User: The target is a PqqD family protein from Chloroflexota.

Target sequence: MITPNPPQTYFCPPHIRWAYDAACILVVNEQTRQAHMLVAEEAAIWDWLMLGYSYAQLIQFIAASSDLPTVQAENHLRQQLQTWQESGLLQKVAHHG

Starting nanobody, numbered sequentially: QVQLVESGGGLVQAGGSLRLSCAASGLTSSDDLMGWFRQAPGKEREFVAAINSNGRTVYADSVKGRFTISRDNSKNTQYLQMNSLKPEDTAVYYCAANGGPNRFLILRMQYWGQGTQVTVSS

Structure prediction before any mutation:
Amino acid sequence: MITPNPPQTYFCPPHIRWAYDAACILVVNEQTRQAHMLVAEEAAIWDWLMLGYSYAQLIQFIAASSDLPTVQAENHLRQQLQTWQESGLLQKVAHHG
Amino acid sequence: QVQLVESGGGLVQAGGSLRLSCAASGLTSSDDLMGWFRQAPGKEREFVAAINSNGRTVYADSVKGRFTISRDNSKNTQYLQMNSLKPEDTAVYYCAANGGPNRFLILRMQYWGQGTQVTVSS
Repeated sequence: MITPNPPQTYFCPPHIRWAYDAACILVVNEQTRQAHMLVAEEAAIWDWLMLGYSYAQLIQFIAASSDLPTVQAENHLRQQLQTWQESGLLQKVAHHG
Repeated sequence: QVQLVESGGGLVQAGGSLRLSCAASGLTSSDDLMGWFRQAPGKEREFVAAINSNGRTVYADSVKGRFTISRDNSKNTQYLQMNSLKPEDTAVYYCAANGGPNRFLILRMQYWGQGTQVTVSS
């Protein structure tokens, strides 16, 4: 049985703070004092991630909410997580090794 | 005004089945999302299942394989077929829906029914 590599895991560093503002989420980097306003689908994905839903569940939520095939939903999720990692809002969890 | 009316709840023995229905009126978006949540006594309301207008579904892990959500767009009605019921499934089941710009907020539904009691006895 061939299994794919496990998906990368991310966490929110403690200096990243966030709060709901109606249907939006304001994310603040307390070290740089920069703010990011998340809206629409981006806000929904952040909400699900911070509530602790798994990578697989996030794919299904995106597929249903955005009416996408599962492969496209996963690609969308991967790009969103990478964007947040590159912006410093998330950090990757190291694999065993 | 959006109205959601549930039906089909009741008392059933463990291992049994029930089918819940939810008729919606007033949803004007073709891109709506419909779903079910449940709340057991003393617990927070939890997500059960959702279905979009094209039939794509998502389920909570606790019900996957036992529950099936479906919808009939011509009647603006969704259904939850609940099989292999367990006492842990005992709860008030709420029909819920989002439309328009909030359809992607599966866990933060805008519209709610009044709820229907499902009781699973051992």

Model: All structures and binding effects here are computed estimates, untested by experiment.

User: What happens with phenylalanine in place of the nanobody's Leu107, in CDR3?

Model: The design comes out behind in the prediction. Leucine nestles against the target's Trp48, Tyr53 and Phe61. Phenylalanine keeps these and adds Leu51, but the binder's Ile106 leaves target Ser65, and its Arg108 loses a salt bridge to target Asp47. The larger ring may displace the loop.

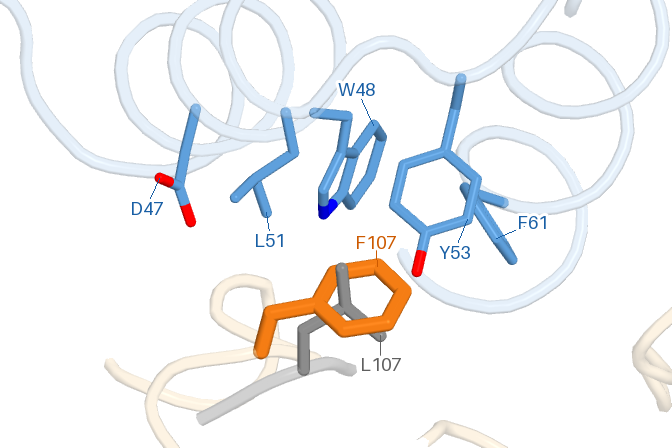
Phenylalanine (orange) in place of Leu107 (gray), with target Trp48, Leu51, Tyr53 and Phe61 in blue. The close-ups each come from a single predicted structure, whose polar contacts are dashed; some don't hold up in repeat predictions, and the text doesn't count them.

User: What about leucine in place of Phe104 and histidine in place of Arg108, both in CDR3?

Model: Predicted binding is much weaker, and no reliable pose emerges. Phe104 lay against the target's Ala40, Glu41 and Ser65, while Arg108 hydrogen-bonded to its Tyr20 and paired with its Asp47. Either mutation, or both, could be responsible.

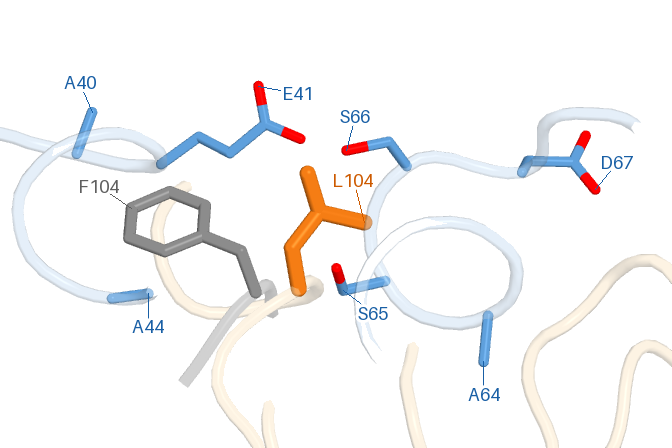
Leucine in place of Phe104, overlaid on the earlier pose, near target Ala40, Glu41 and Ser65.

User: And tyrosine in place of Arg56, in CDR2?

Model: It underperforms badly in silico. Arginine forms a salt bridge with the target's Asp67, hydrogen-bonds to the Leu68 backbone and touches Pro69. Uncharged tyrosine cannot make that bridge, which may be why its binding arrangement is uncertain.

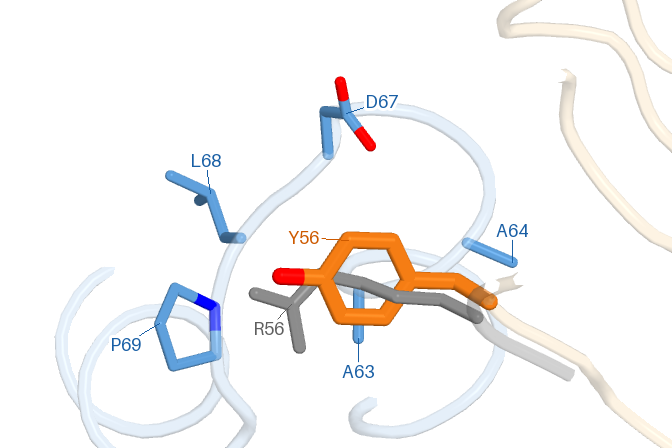
Tyrosine in place of Arg56, near target Asp67, Leu68 and Pro69.

User: How does tyrosine in place of Val58, also in CDR2, fare?

Model: The modelled interaction gets far weaker. Valine sits against Gln60, Phe61 and Ala64 on a target helix. Tyrosine yields no dependable pose, perhaps because the space suits only a compact side chain.

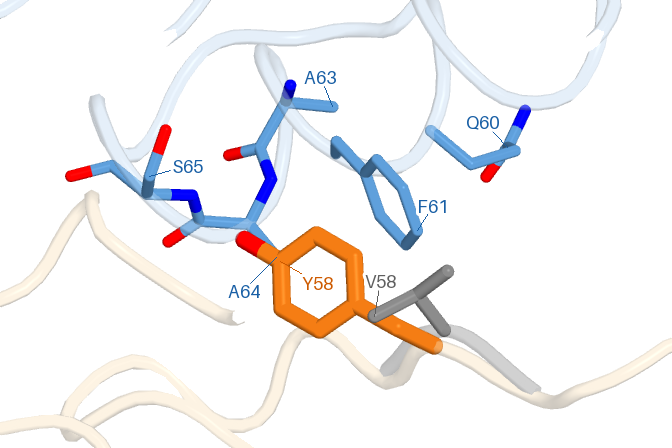
Tyrosine in place of Val58, overlaid on the earlier pose, near target Gln60, Phe61 and Ala64.

User: What does methionine in place of Arg56 do?

Model: It is predicted to diminish binding sharply, with no convincing placement on the target. Methionine is long and flexible like arginine but neutral, suggesting that reach alone is not enough beside target Asp67.

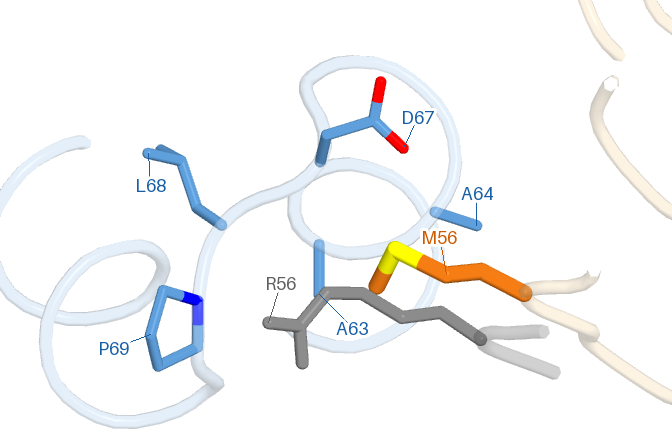
Methionine in place of Arg56, near target Asp67, Leu68 and Pro69.

User: And isoleucine in place of Leu33, in CDR1?

Model: This design comes out ahead in the prediction and becomes the running best. Leucine only grazes the target's Ala64, whereas isoleucine rests against it. Branching nearer the backbone may fit that small hydrophobic surface more closely.

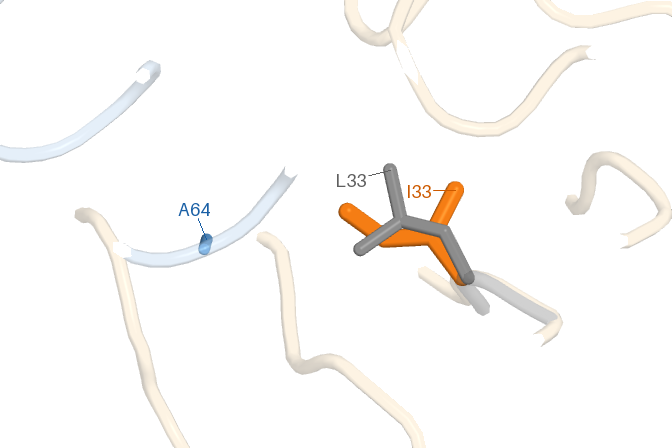
Isoleucine in place of Leu33, beside target Ala64.

User: With Ile33 carried forward, what about arginine in place of Asn54, in CDR2?

Model: Predicted binding is about the same, so Asn54 stays. A hydrogen bond to the target's Asp67 becomes a salt bridge. The binder's Arg56 already pairs with that carboxylate, so a second positive charge may add little.

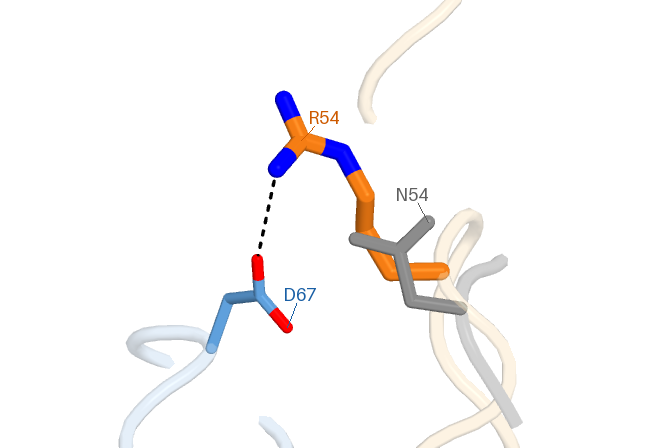
Arginine in place of Asn54, beside target Asp67.

User: How about glutamine in place of Leu107?

Model: The modelled interaction gets weaker. Glutamine touches the target's Trp48 and Leu51 and hydrogen-bonds to Tyr53, but gives up Phe61. The binder's Arg108 also loses its bridge to target Asp47. A polar amide seems a poor trade for leucine in this aromatic patch.

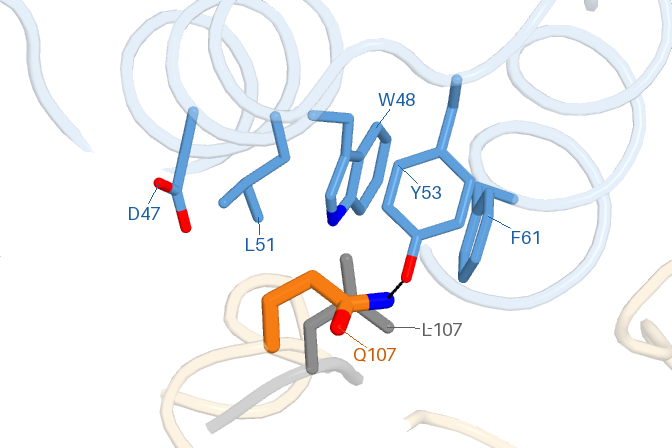
Glutamine in place of Leu107, among target Trp48, Leu51, Tyr53 and Phe61.

User: And tyrosine in place of Leu107?

Model: It falls far behind the running best in the prediction. Tyrosine keeps leucine's partners and adds target Leu51, while the binder's Arg56 gains target Ala64. These contacts do not explain the drop, though the ring and hydroxyl may be hard to accommodate.

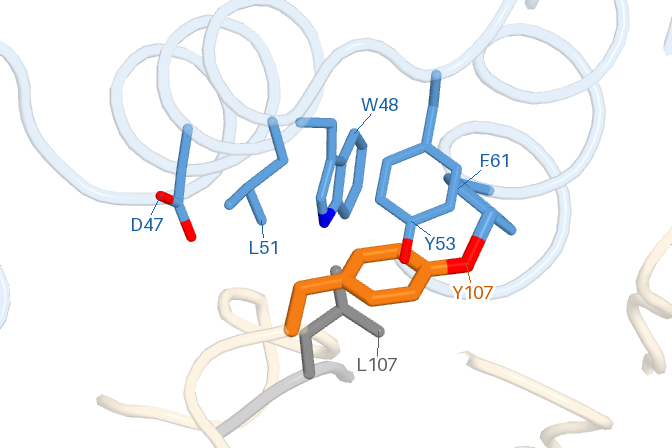
Tyrosine in place of Leu107, among target Trp48, Leu51, Tyr53 and Phe61.

User: What happens with alanine in place of Leu107?

Model: This mutation is predicted to diminish binding. Alanine only brushes the target's Asp47, Trp48 and Leu51, losing Tyr53 and Phe61. A lone methyl group probably leaves leucine's space underfilled.

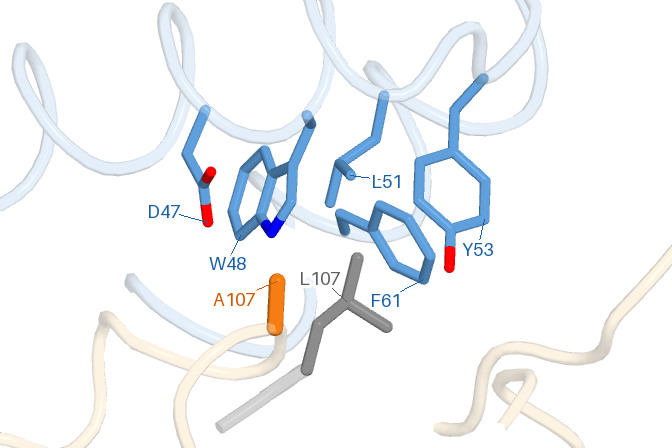
Alanine in place of Leu107, near target Asp47, Trp48 and Leu51.

User: And alanine in place of Arg103, in CDR3?

Model: The design underperforms in silico. In the running best, arginine lies against the target's Ser65 and hydrogen-bonds to its backbone. Alanine hardly reaches that residue and has no side-chain donor, which likely accounts for the loss.

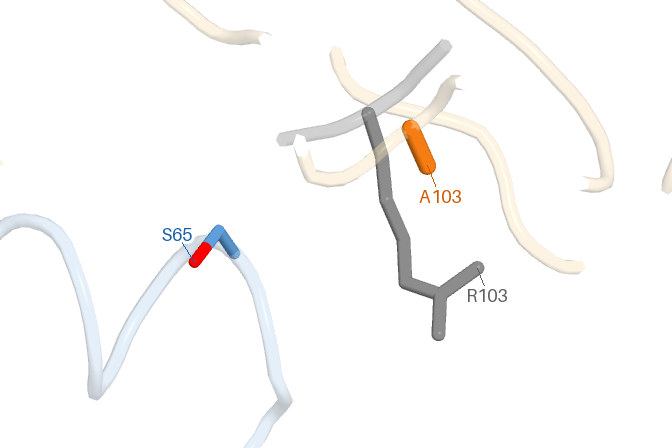
Alanine in place of Arg103, near target Ser65.

User: What about threonine in place of Asn54 together with leucine in place of Arg56?

Model: Predicted binding is far weaker. Threonine preserves the hydrogen bond to the target's Asp67. Leucine touches Asp67 too, but the salt bridge and the contacts with target Leu68 and Pro69 disappear. That points toward position 56, although the mutations are not separated here.

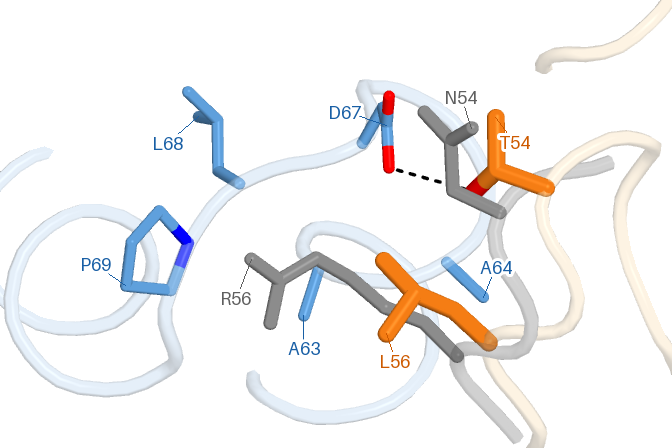
Threonine in place of Asn54 and leucine in place of Arg56, near target Asp67, Leu68 and Pro69.

User: How does tyrosine in place of Arg56 fare now that Ile33 is present?

Model: It again comes out far behind in the prediction, without a trustworthy pose. Ile33 apparently cannot make up for arginine's lost hold on target Asp67 and Leu68.

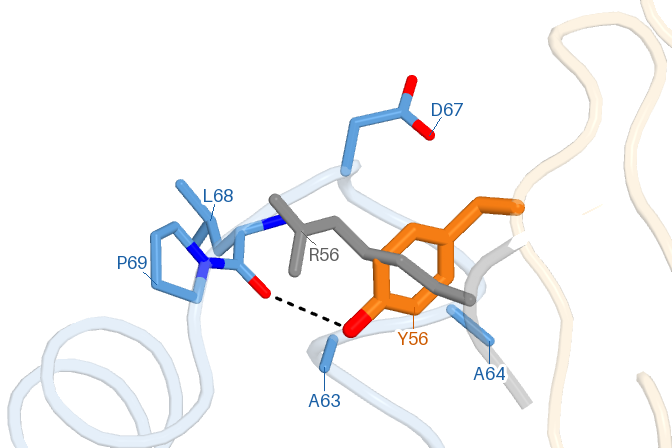
Tyrosine in place of Arg56, near target Asp67, Leu68 and Pro69.

User: And serine in place of Arg56?

Model: The modelled interaction gets much weaker. Serine hydrogen-bonds to the target's Asp67 but misses Leu68 and Pro69, and the binder's Asn52 loses its own bond to Asp67. A short, neutral donor seems no substitute for a long, charged one.

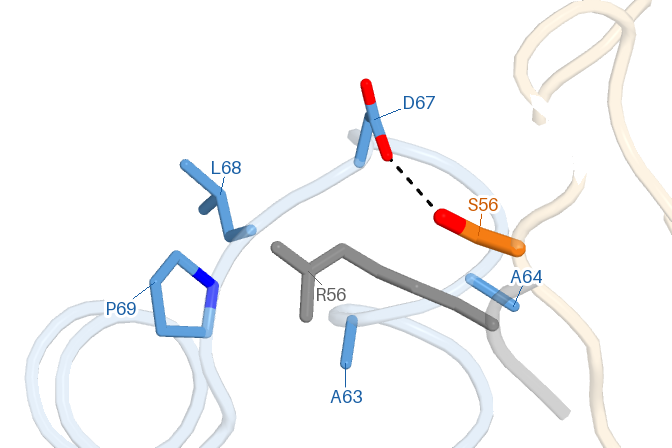
Serine in place of Arg56, near target Asp67, Leu68 and Pro69.

User: What about lysine in place of Arg56, with aspartate in place of Leu105 in CDR3?

Model: The pair is predicted to boost binding and becomes the running best. Lysine keeps the salt bridge to target Asp67 and still touches Leu68, though without the backbone bond or Pro69. Leu105 had no consistent partner in the previous running best. Aspartate meets the target's Ala44, Asp47 and Trp48 and hydrogen-bonds to Trp48, despite Asp47's like charge.

Elsewhere, the binder's Arg108 trades its bridge with target Asp47 for a hydrogen bond to the target's Ala22 backbone, and the binder's Arg103 loses its bond to target Ser65. Neither mutation can be credited alone.

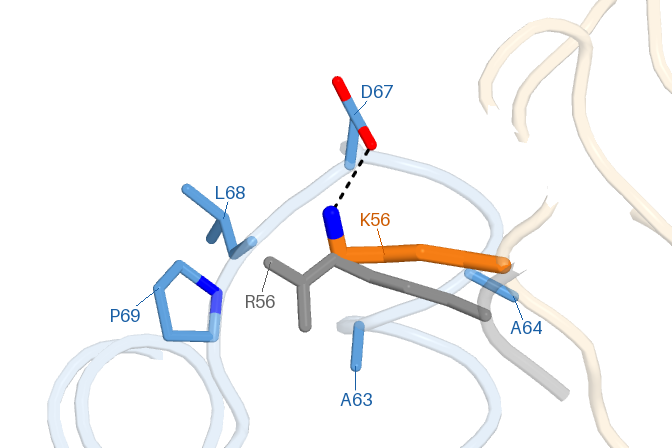
Lysine in place of Arg56, near target Asp67 and Leu68.

User: With Lys56 and Asp105 carried forward, what does tyrosine in place of Leu107 do?

Model: It underperforms heavily in silico, this time with no well-defined pose. Leucine's place among the target's Trp48, Tyr53 and Phe61 appears ill suited to tyrosine in either background.

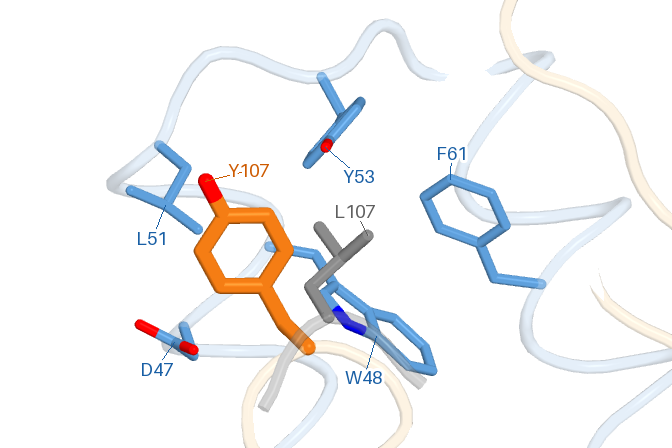
Tyrosine in place of Leu107, among target Trp48, Tyr53 and Phe61.

User: And methionine in place of Val58?

Model: Predicted binding is much weaker. Methionine retains the target's Gln60, Phe61 and Ala64, and the binder's Lys56 gains Ala64. However, the binder's Asp105 loses target Ala44, Asp47 and its hydrogen bond to Trp48. The longer side chain may shift the whole nanobody.

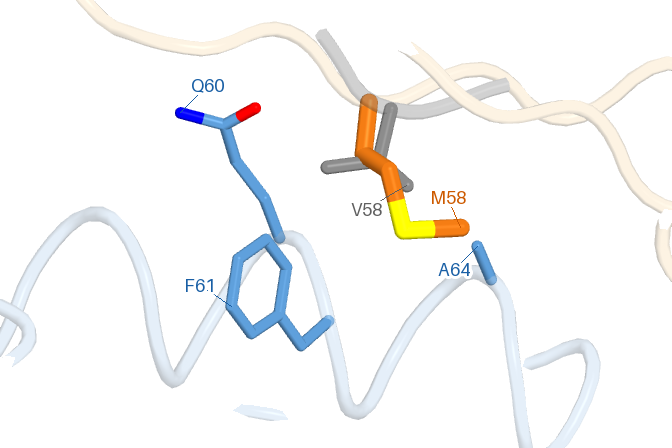
Methionine in place of Val58, beside target Gln60, Phe61 and Ala64.

User: How about aspartate in place of Asn52, in CDR2?

Model: The design lands far behind in the prediction, and its pose is unresolved. Asparagine hydrogen-bonds to the target's Asp67 and Ala64 backbone. Aspartate has a similar shape but lacks the amide donor, and would probably repel Asp67.

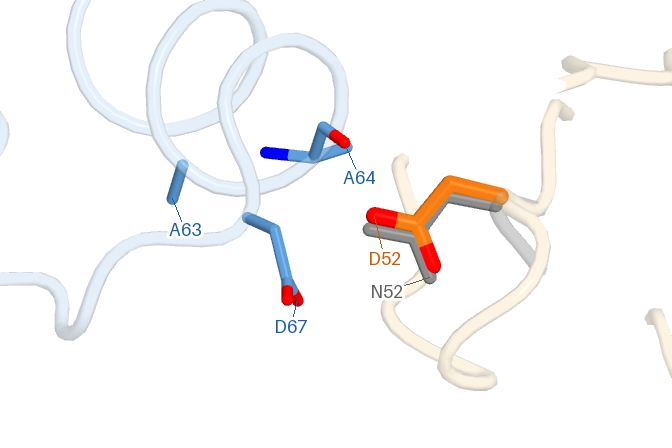
Aspartate in place of Asn52, overlaid on the earlier pose, near target Ala64 and Asp67.

User: And tyrosine in place of Asp105?

Model: The modelled interaction gets weaker. Tyrosine leaves the target's Ala44, Asp47 and Trp48 to hydrogen-bond with the backbones of Ala23 and Ala40. The binder's Ile33 and Asn52 gain packing on target Ala64, and its Asp61 on target Gln57, but its Val58 loses Ala64 and its Arg108 loses the bond to target Ala22. The losses apparently outweigh the gains.

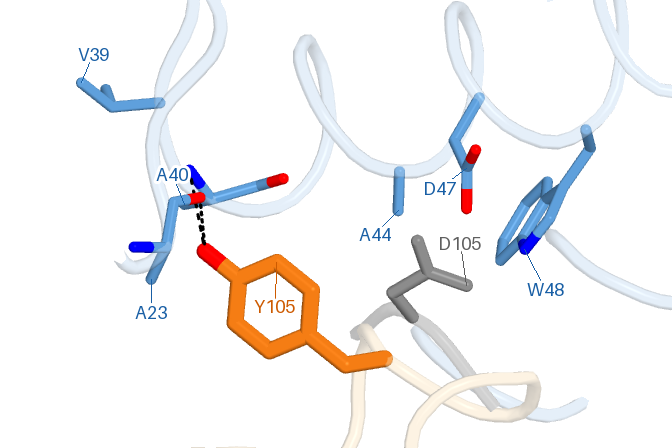
Tyrosine in place of Asp105, near target Ala23, Ala40 and Trp48.

User: Which design is best overall?

Model: The one carrying Ile33, Lys56 and Asp105. Its predicted binding is far stronger than the starting nanobody's, with moderate confidence in the modelled interface.

Its sequence: QVQLVESGGGLVQAGGSLRLSCAASGLTSSDDIMGWFRQAPGKEREFVAAINSNGKTVYADSVKGRFTISRDNSKNTQYLQMNSLKPEDTAVYYCAANGGPNRFDILRMQYWGQGTQVTVSS

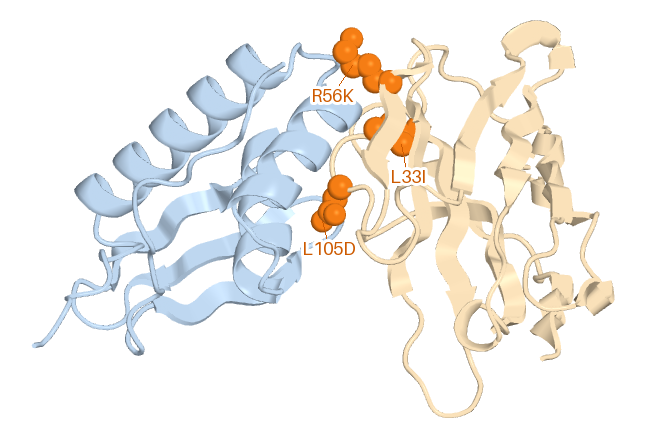
The final complex, with the target pale blue, the binder pale orange and the mutated side chains as orange spheres.

User: What does this target want from a binder?

Model: The predictions favor a long, positive side chain at binder position 56, arginine or lysine, paired with target Asp67. The binder's Asn52 and Asn54 add hydrogen bonds there, and position 54 also tolerates arginine.

On the target's hydrophobic surface, they favor fit over bulk: leucine at binder position 107 against Trp48, Tyr53 and Phe61, valine at 58 against Gln60, Phe61 and Ala64, and isoleucine at 33 near Ala64 and Ser65. Aspartate at 105, bonded to target Trp48, is preferred to tyrosine, though its gain over leucine appears only alongside Lys56. The binder's Arg103 is worth keeping, as are Phe104 and Arg108, which were changed only together.

The predictions argue against a neutral residue at 56, a negative charge at 52, larger side chains at 58, and aromatic, polar or tiny ones at 107.